Target, a growth inhibitor from Clostridia: MTKFEPGEVVLVPFPFSDLTGVKKRPALVLADIEGGHEIICLMLTSVQMKSEKYEYNIASWKEAGLLKPTVARIHRLFTLNQNMVHKKLGRLAAEEYTIILQRVINLLTYKI

Starting binder, a nanobody (VHH): EVQLVESGGGLVQAGGSLRLSCVASGITISNRAMAWYRQPPGNERDWVATIFRENTAYADSVKGRFTVSRDNAKNTLYLQMNSLEPEDTATYYCWDPRNMIWGQGTLVTVSS

Computed backbone of the complex, before any changes:
């Protein structure tokens, strides 16, 4: 039985730049990999780029359990073992999840 | 066909105010995430604000001065711009992130 659902916002480890510790960062769950105990996630960050192509600025970040205005980085997918998840923060509203998911799909299928 | 038509731009002195409008057709904006972007002369489009239901998010450069809102009965998105500065000079665009549709833009010039 899956522990995570698409659209959930989770807190995951991310190493410090100096390699002496681990920083926790929010991520958006895109998929649960059946049988593998893995989830596919998209990076969330409070650092804005000025690129409409590779980012989506979330309006409902507070309702999603995030602590500050947050951007989804459309191109920053990663796979994580689900036991690395520190906790669930919340769930992104369906409209904004759909926007982000469609942006990821469009990026991955651009030249098909 | 989805169309977004911006209006309300013009010349204004620093410290002044303008209200931009974006009339949408082909979609109903009441439960959609919508955004404003701006393109300063010779530069790329920068994110300004996103609205979804009661939630708003703003770029740091406009927080406290700009307010995004909508009138669902008129299917119209607004951007109230106060305390305008010369750095706010740009063509302002309405954006439908779900369909990736831009309006034609409305020029705002802020003179010192």
């Amino acid at each position: 039985m899956t522990k995570f659902e698409p659209g959930e916002v989770v807190l995951v480890p991310f190493p410090f730049s100096d390699l002496t510790g681990v920083k926790k960062r929010p991520a958006l769950v895109l998929a649960d990999i059946e049988g593998g105990h893995e989830i596919i996630c998209l990076m969330l960050t409070s650092v804005q780029m000025k690129s409409e192509k590779y980012e989506y600025n979330i309006a409902s970040w507070k309702e999603a359990g995030l602590l500050k205005p947050t951007v989804a980085r459309i191109h920053r997918l990663f796979t994580l073992n689900q036991n690395m998840v520190h906790k669930k923060l919340g769930r992104l509203a369906a409209e904004e999840y759909t926007i982000i998911l469609q942006r990821v799909i469009n990026l991955l299928t651009y030249k098909i | 066909e989805v169309q977004l038509v911006e209006s309300g731009g013009g010349l204004v002195q620093a410290g002044g105010s303008l209200r931009l409008s974006c009339v949408a057709s082909g979609i109903t904006i009441s439960n959609r995430a919508m955004a404003w972007y701006r393109q300063p002369p010779g530069n790329e489009r920068d994110w300004v604000a996103t609205i979804f239901r009661e939630n708003t998010a703003y770029a740091d450069s406009v927080k406290g001065r700009f307010t995004v809102s909508r009138d669902n009965a008129k299917n119209t998105l607004y951007l109230q711009m106060n305390s305008l500065e010369p750095e706010d000079t740009a063509t302002y665009y309405c954006w439908d992130p779900r369909n990736m549709i831009w309006g034609q833009g409305t020029l705002v010039t802020v003179s010192s």

The site combined a helical stretch around target Glu95, a strand carrying Tyr56 and Asn57, and neighbouring loops. The nanobody met it with all three complementarity-determining regions (CDRs) and part of its framework. Residues were numbered sequentially along each chain, not by an antibody scheme. All structures and binding outcomes here were computed predictions, not measurements.

Round 1 applied R32P/W95Y/R98E to the starting design, the first template. Binder Arg32 in CDR1 and Arg98 in CDR3 both formed salt bridges with target Glu95, and Arg98 also lay against target Thr98 and Ile99. Binder Trp95 had no steady partner. Against the target, the triple mutant was predicted to perform far worse than the template. It had no reliable pose, but trading positive charge for negative beside an acidic residue was a plausible cause. The template stayed.

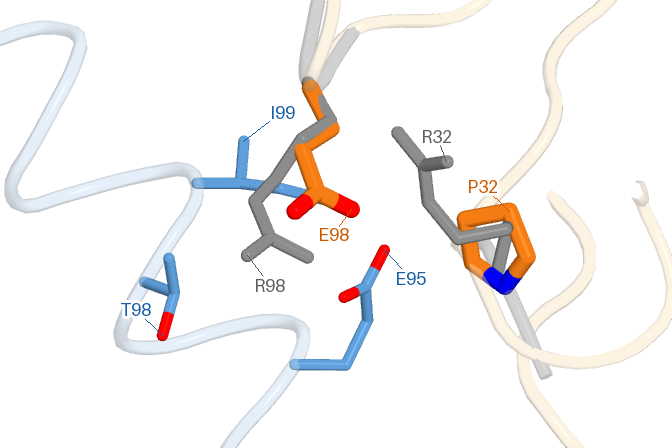
R98E and R32P laid onto the earlier pose near target Glu95, Thr98 and Ile99, with old side chains gray, new ones orange and target residues blue. In every panel, a dashed line is a polar contact in that particular model; only those that persist from model to model count as bonds in the text.

Round 2 tested W95Y alone, at a CDR3 position that made no lasting contact with the target. Predicted affinity turned out higher, and the mutant became the template. Binder Tyr95 found no steady partner either, so contacts did not explain the gain. The result did suggest that the loss in round 1 came from one or both arginine mutations.

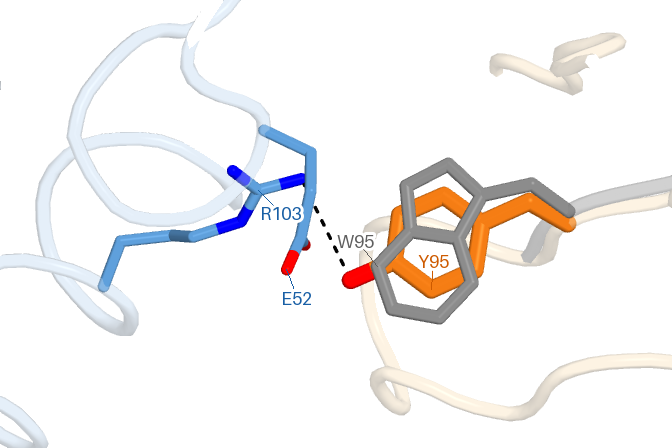
W95Y, shown with target Glu52 and Arg103.

Round 3 made R98K, replacing the arginine that paired with target Glu95 and rested on Thr98 and Ile99. The mutation sharply lowered modelled affinity and was dropped. The binder could no longer be placed with confidence. Since lysine kept the positive charge, this spot probably depended on arginine's longer reach or its flat guanidinium group, which can hydrogen-bond and pack at once.

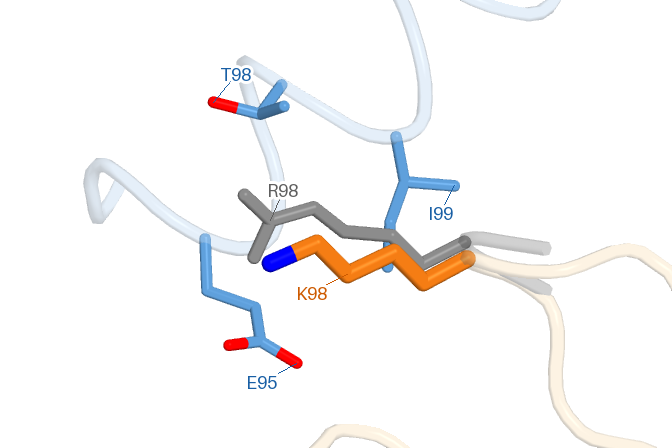
R98K, shown with target Glu95, Thr98 and Ile99.

Round 4 tried Y95L, on a tyrosine without a stable target contact. The leucine form was predicted to perform on a par with the template, which kept Tyr95. Leucine did not engage the target either, although binder Thr50 gained a hydrogen bond to the backbone of target Asn57. An aromatic ring appeared unnecessary here, and being smaller than tryptophan may have been enough.

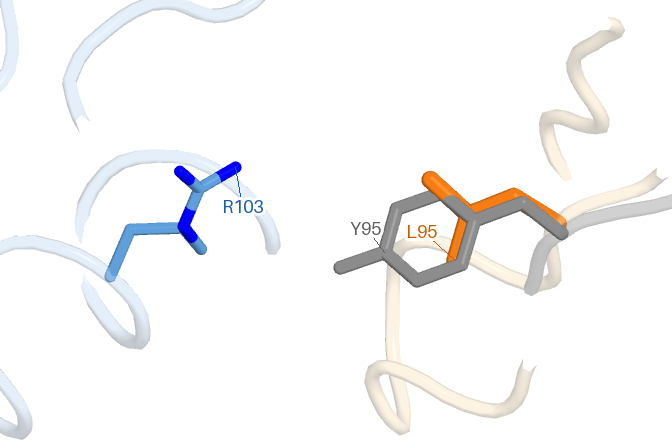
Y95L, shown with target Arg103.

Round 5 introduced P97E in CDR3, where the proline sat against target Tyr56 and Ile99. Computed affinity came out higher, and the mutation entered the template. Binder Glu97 kept that packing and added a salt bridge and a backbone hydrogen bond to target Arg103, while binder Arg98 settled against target Glu95. The gain likely came from reaching a complementary charge while the glutamate's methylene groups still covered the surface that proline had occupied.

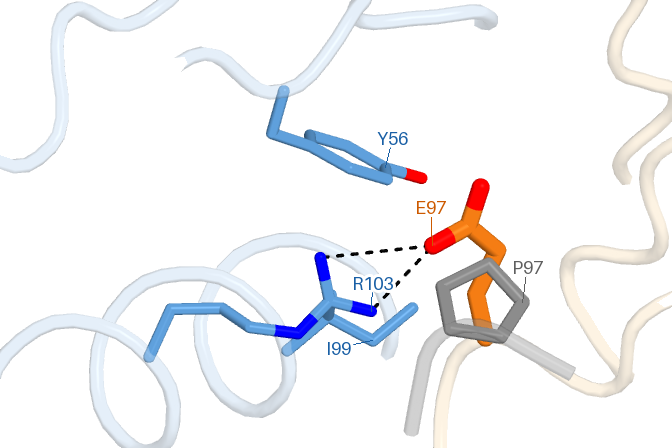
P97E, shown with target Tyr56, Ile99 and Arg103.

Round 6 made N55S in CDR2. The asparagine had touched target Ala59 and Ser60 and hydrogen-bonded to Glu63. The mutation left expected affinity about unchanged and was not adopted. Serine preserved the packing but lost the hydrogen bond, and binder Asp46 lost its salt bridge to target Lys50. Neither interaction seemed to contribute much, as is common for polar contacts that water can replace.

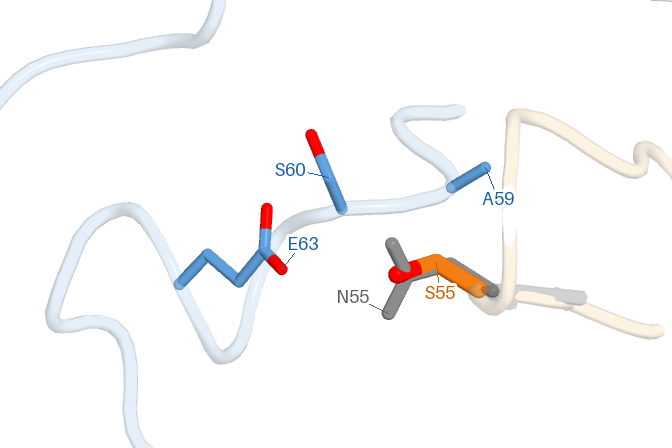
N55S, shown with target Ala59, Ser60 and Glu63.

Round 7 combined F52L/A57N/Y58W, all in CDR2. Binder Phe52 had lain across target Ser60, Ala93, Glu95 and Glu96, binder Ala57 had only grazed target Ile58 and Ala59, and binder Tyr58 had made a backbone hydrogen bond to target Gln48. This form was predicted to outperform the template, and all three mutations were carried forward.

Binder Leu52 covered a smaller patch, target Glu95 and Glu96, and binder Trp58 kept the backbone bond. Binder Asn57 packed against target Ile58 and hydrogen-bonded to the backbones of Ile58 and Thr70. Elsewhere, binder Arg98 lost its packing on target Glu95 but kept the salt bridge. An amide satisfying the backbone of the target's loops was a plausible source of the gain, though no mutation was tested alone.

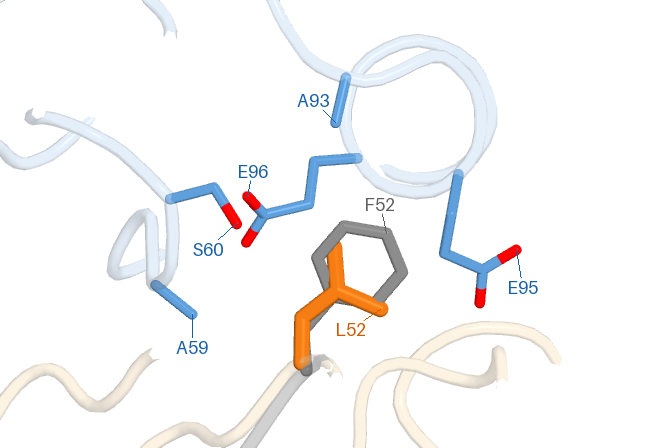
F52L, shown with target Ala59, Ser60, Ala93, Glu95 and Glu96.

Round 8 tested N55D. In this template the asparagine leaned on target Ser60 and hydrogen-bonded to both it and Glu63. Predicted affinity turned out about the same, so the asparagine stayed. Aspartate held on to target Ser60 but placed a negative charge near Glu63 instead of bonding to it. As with serine, the bond to that glutamate looked dispensable.

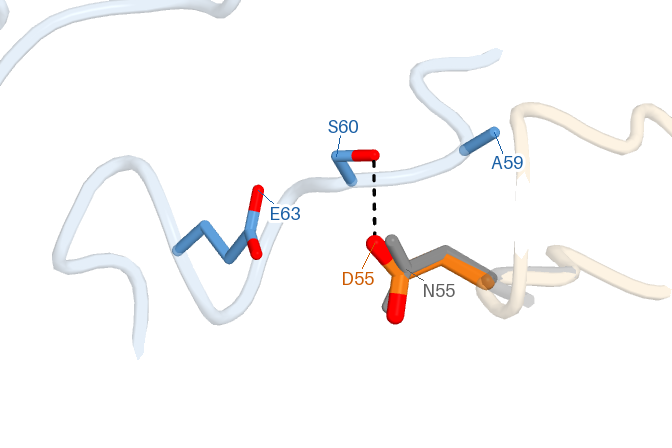
N55D, shown with target Ala59, Ser60 and Glu63.

Round 9 applied A33N/I51D/N57L. Binder Ala33 had made a backbone hydrogen bond to target Glu95, binder Ile51 had brushed target Ala59, and binder Asn57 had bonded to the backbones of target Ile58 and Thr70. Together the mutations greatly lowered computed affinity, and none was kept. No dependable pose emerged. Leucine could not make the amide's hydrogen bonds, and a charge in place of isoleucine may have disturbed the nanobody's own packing, but these effects could not be separated.

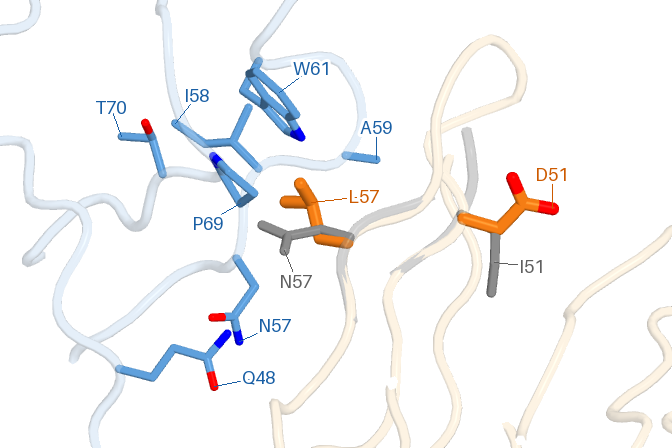
N57L and I51D laid onto the earlier pose, near target residues including Ile58, Ala59 and Thr70.

Round 10 made L52Q, where leucine rested on target Glu95 and Glu96. The glutamine form was predicted to bind less well than the template and was set aside. It kept that packing and even added a hydrogen bond to target Ser60. Possibly the bond did not repay the cost of stripping water from an amide, and a nonpolar side chain better suited the glutamates' hydrocarbon stems.

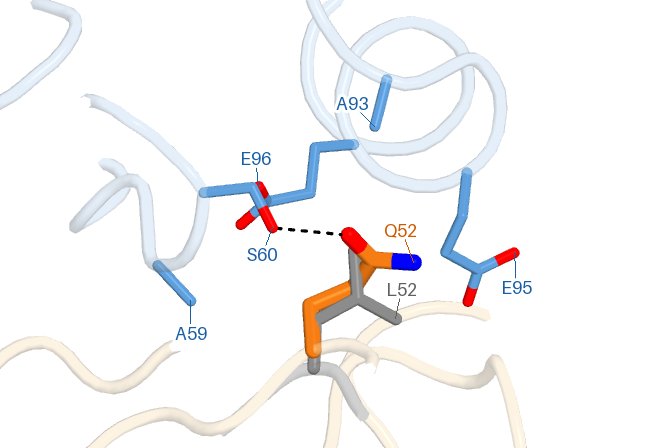
L52Q, shown with target Ala59, Ser60, Ala93, Glu95 and Glu96.

Round 11 tried E97G, on the glutamate that touched target Tyr56 and held Arg103 through a salt bridge and a backbone hydrogen bond. Modelled affinity came out far lower, and the template stood. The pose shifted, with glycine making a backbone hydrogen bond to target Thr98 and binder Arg98 coming off target Ile99. Removing the side chain probably both released an anchor and loosened CDR3.

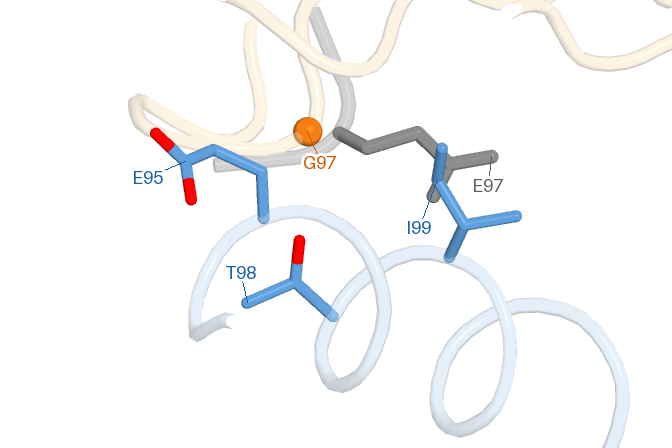
E97G with the old binder laid onto the new pose, near target Glu95, Thr98 and Ile99.

Round 12 introduced T50D in CDR2. The threonine had nestled against target Tyr56, Asn57 and Ala59 and hydrogen-bonded to the backbone of that asparagine. The mutation cut predicted affinity severely and was discarded. With no trustworthy pose to inspect, the likeliest reading was that this close-packed spot could not bury a carboxylate without a positive partner.

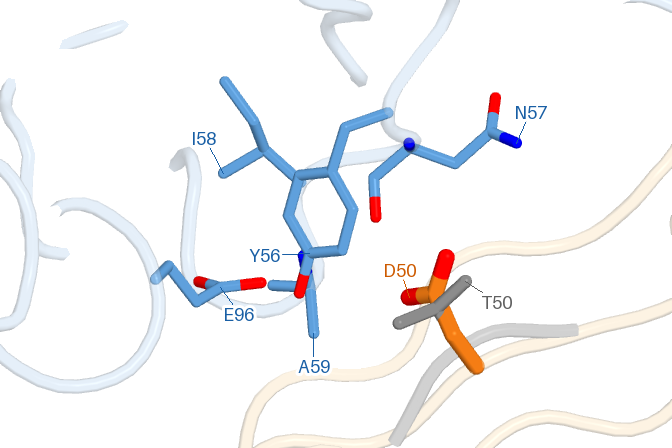
T50D laid onto the earlier pose, near target Tyr56, Asn57, Ile58, Ala59 and Glu96.

Round 13 combined L52S/W58Y/E97P. Binder Leu52 had covered target Glu95 and Glu96, binder Trp58 had a backbone bond to target Gln48, and binder Glu97 had engaged target Tyr56 and Arg103. This form fared far worse than the template in the prediction and was not retained. Its placement was uncertain. Two of the mutations restored starting residues, and the loss may have reflected giving up the salt bridge while also shrinking the nonpolar side chain at binder position 52.

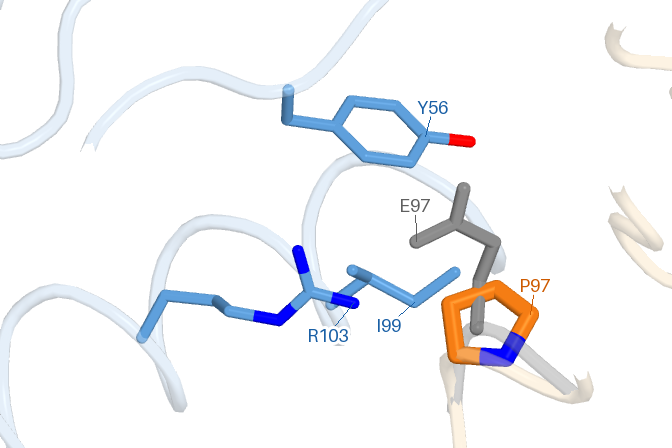
E97P laid onto the earlier pose, near target Tyr56, Ile99 and Arg103.

Round 14 tested T50I, on the threonine that packed against target Tyr56, Asn57 and Ala59 and bonded to the strand's backbone. Expected affinity turned out essentially unchanged, and threonine remained. Isoleucine kept all the packing without the hydrogen bond. Read alongside T50D, this suggested that an uncharged, branched side chain mattered more than the hydroxyl group.

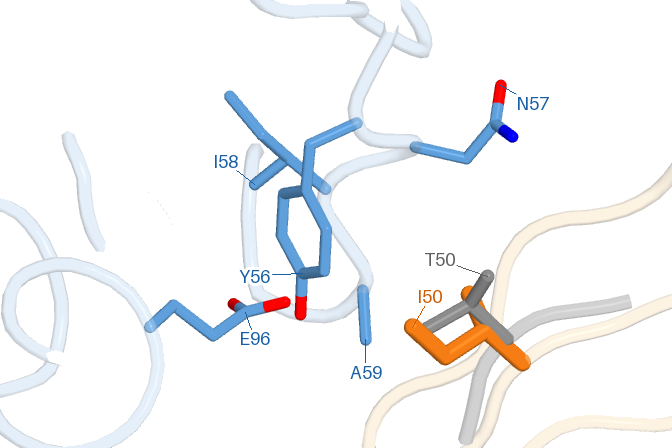
T50I, shown with target Tyr56, Asn57, Ile58, Ala59 and Glu96.

Round 15 made E97D, shortening the acid that lay on target Tyr56 and paired with Arg103. The mutation lowered computed affinity and was not kept. Aspartate still formed the salt bridge and touched target Tyr56 and Ile99, but the backbone hydrogen bond to Arg103 was gone. Glutamate's extra methylene probably gave the spacing needed to make both interactions together.

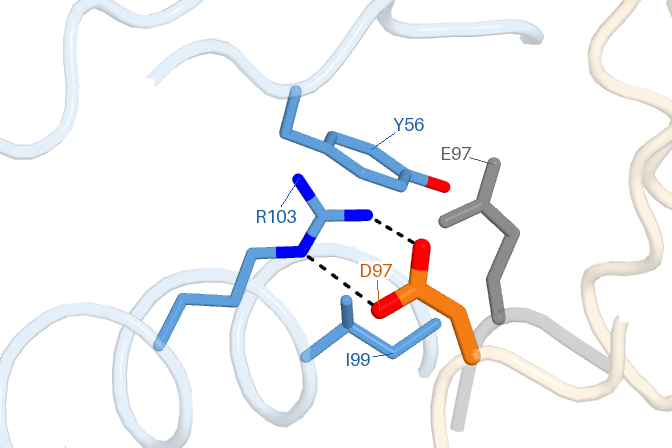
E97D, shown with target Tyr56, Ile99 and Arg103.

Round 16 applied R32Y/N57L/R98G. Binder Arg32 by then only skimmed target Glu95, binder Asn57 bonded to the backbones of target Ile58 and Thr70, and binder Arg98 bridged to target Glu95 while lying on Thr98 and Ile99. The triple mutant was predicted to perform far worse than the template, which stayed. No convincing pose was found. Losing Arg98 could have sufficed, given round 3, while N57L was never tested apart from other mutations.

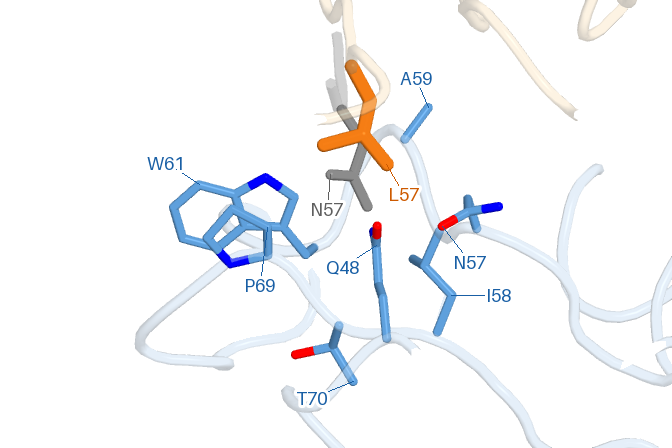
N57L, shown with target residues including Ile58, Pro69 and Thr70.

The best design overall was the template from round 7, which carried F52L/A57N/Y58W/W95Y/P97E and was predicted to bind far better than the start, with a confidently modelled interface.

Its sequence: EVQLVESGGGLVQAGGSLRLSCVASGITISNRAMAWYRQPPGNERDWVATILRENTNWADSVKGRFTVSRDNAKNTLYLQMNSLEPEDTATYYCYDERNMIWGQGTLVTVSS

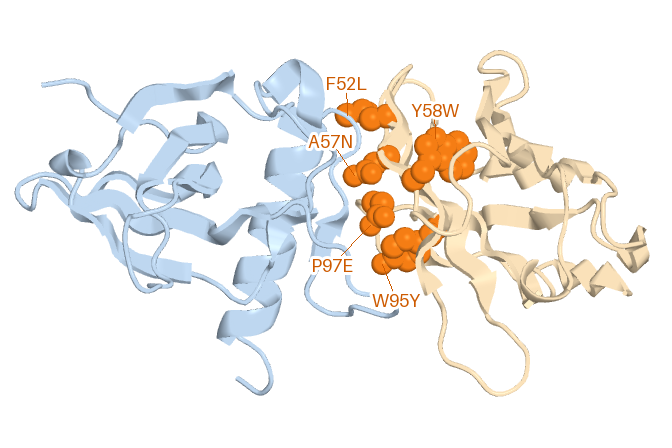
The whole final complex, with the target pale blue, the binder pale orange and side chains that differ from the start as orange spheres.

For this target, the predictions favored a CDR3 that matched the opposite charges on the helical surface, with binder Glu97 facing target Arg103 and binder Arg98 facing target Glu95. Shape counted as well as charge, since neither aspartate at 97 nor lysine at 98 was an equal substitute. In CDR2 they favored threonine or isoleucine at 50 against the target strand, and leucine over glutamine at 52. Binder Asn57 reached the backbone of the target's loops, though its benefit was seen only together with Leu52 and Trp58. Binder position 55 accepted asparagine, serine or aspartate, and 95 did better with tyrosine or leucine than with tryptophan. The clearest things to avoid in the binder were an acid at 50, glycine at 97 and giving up the arginine at 98.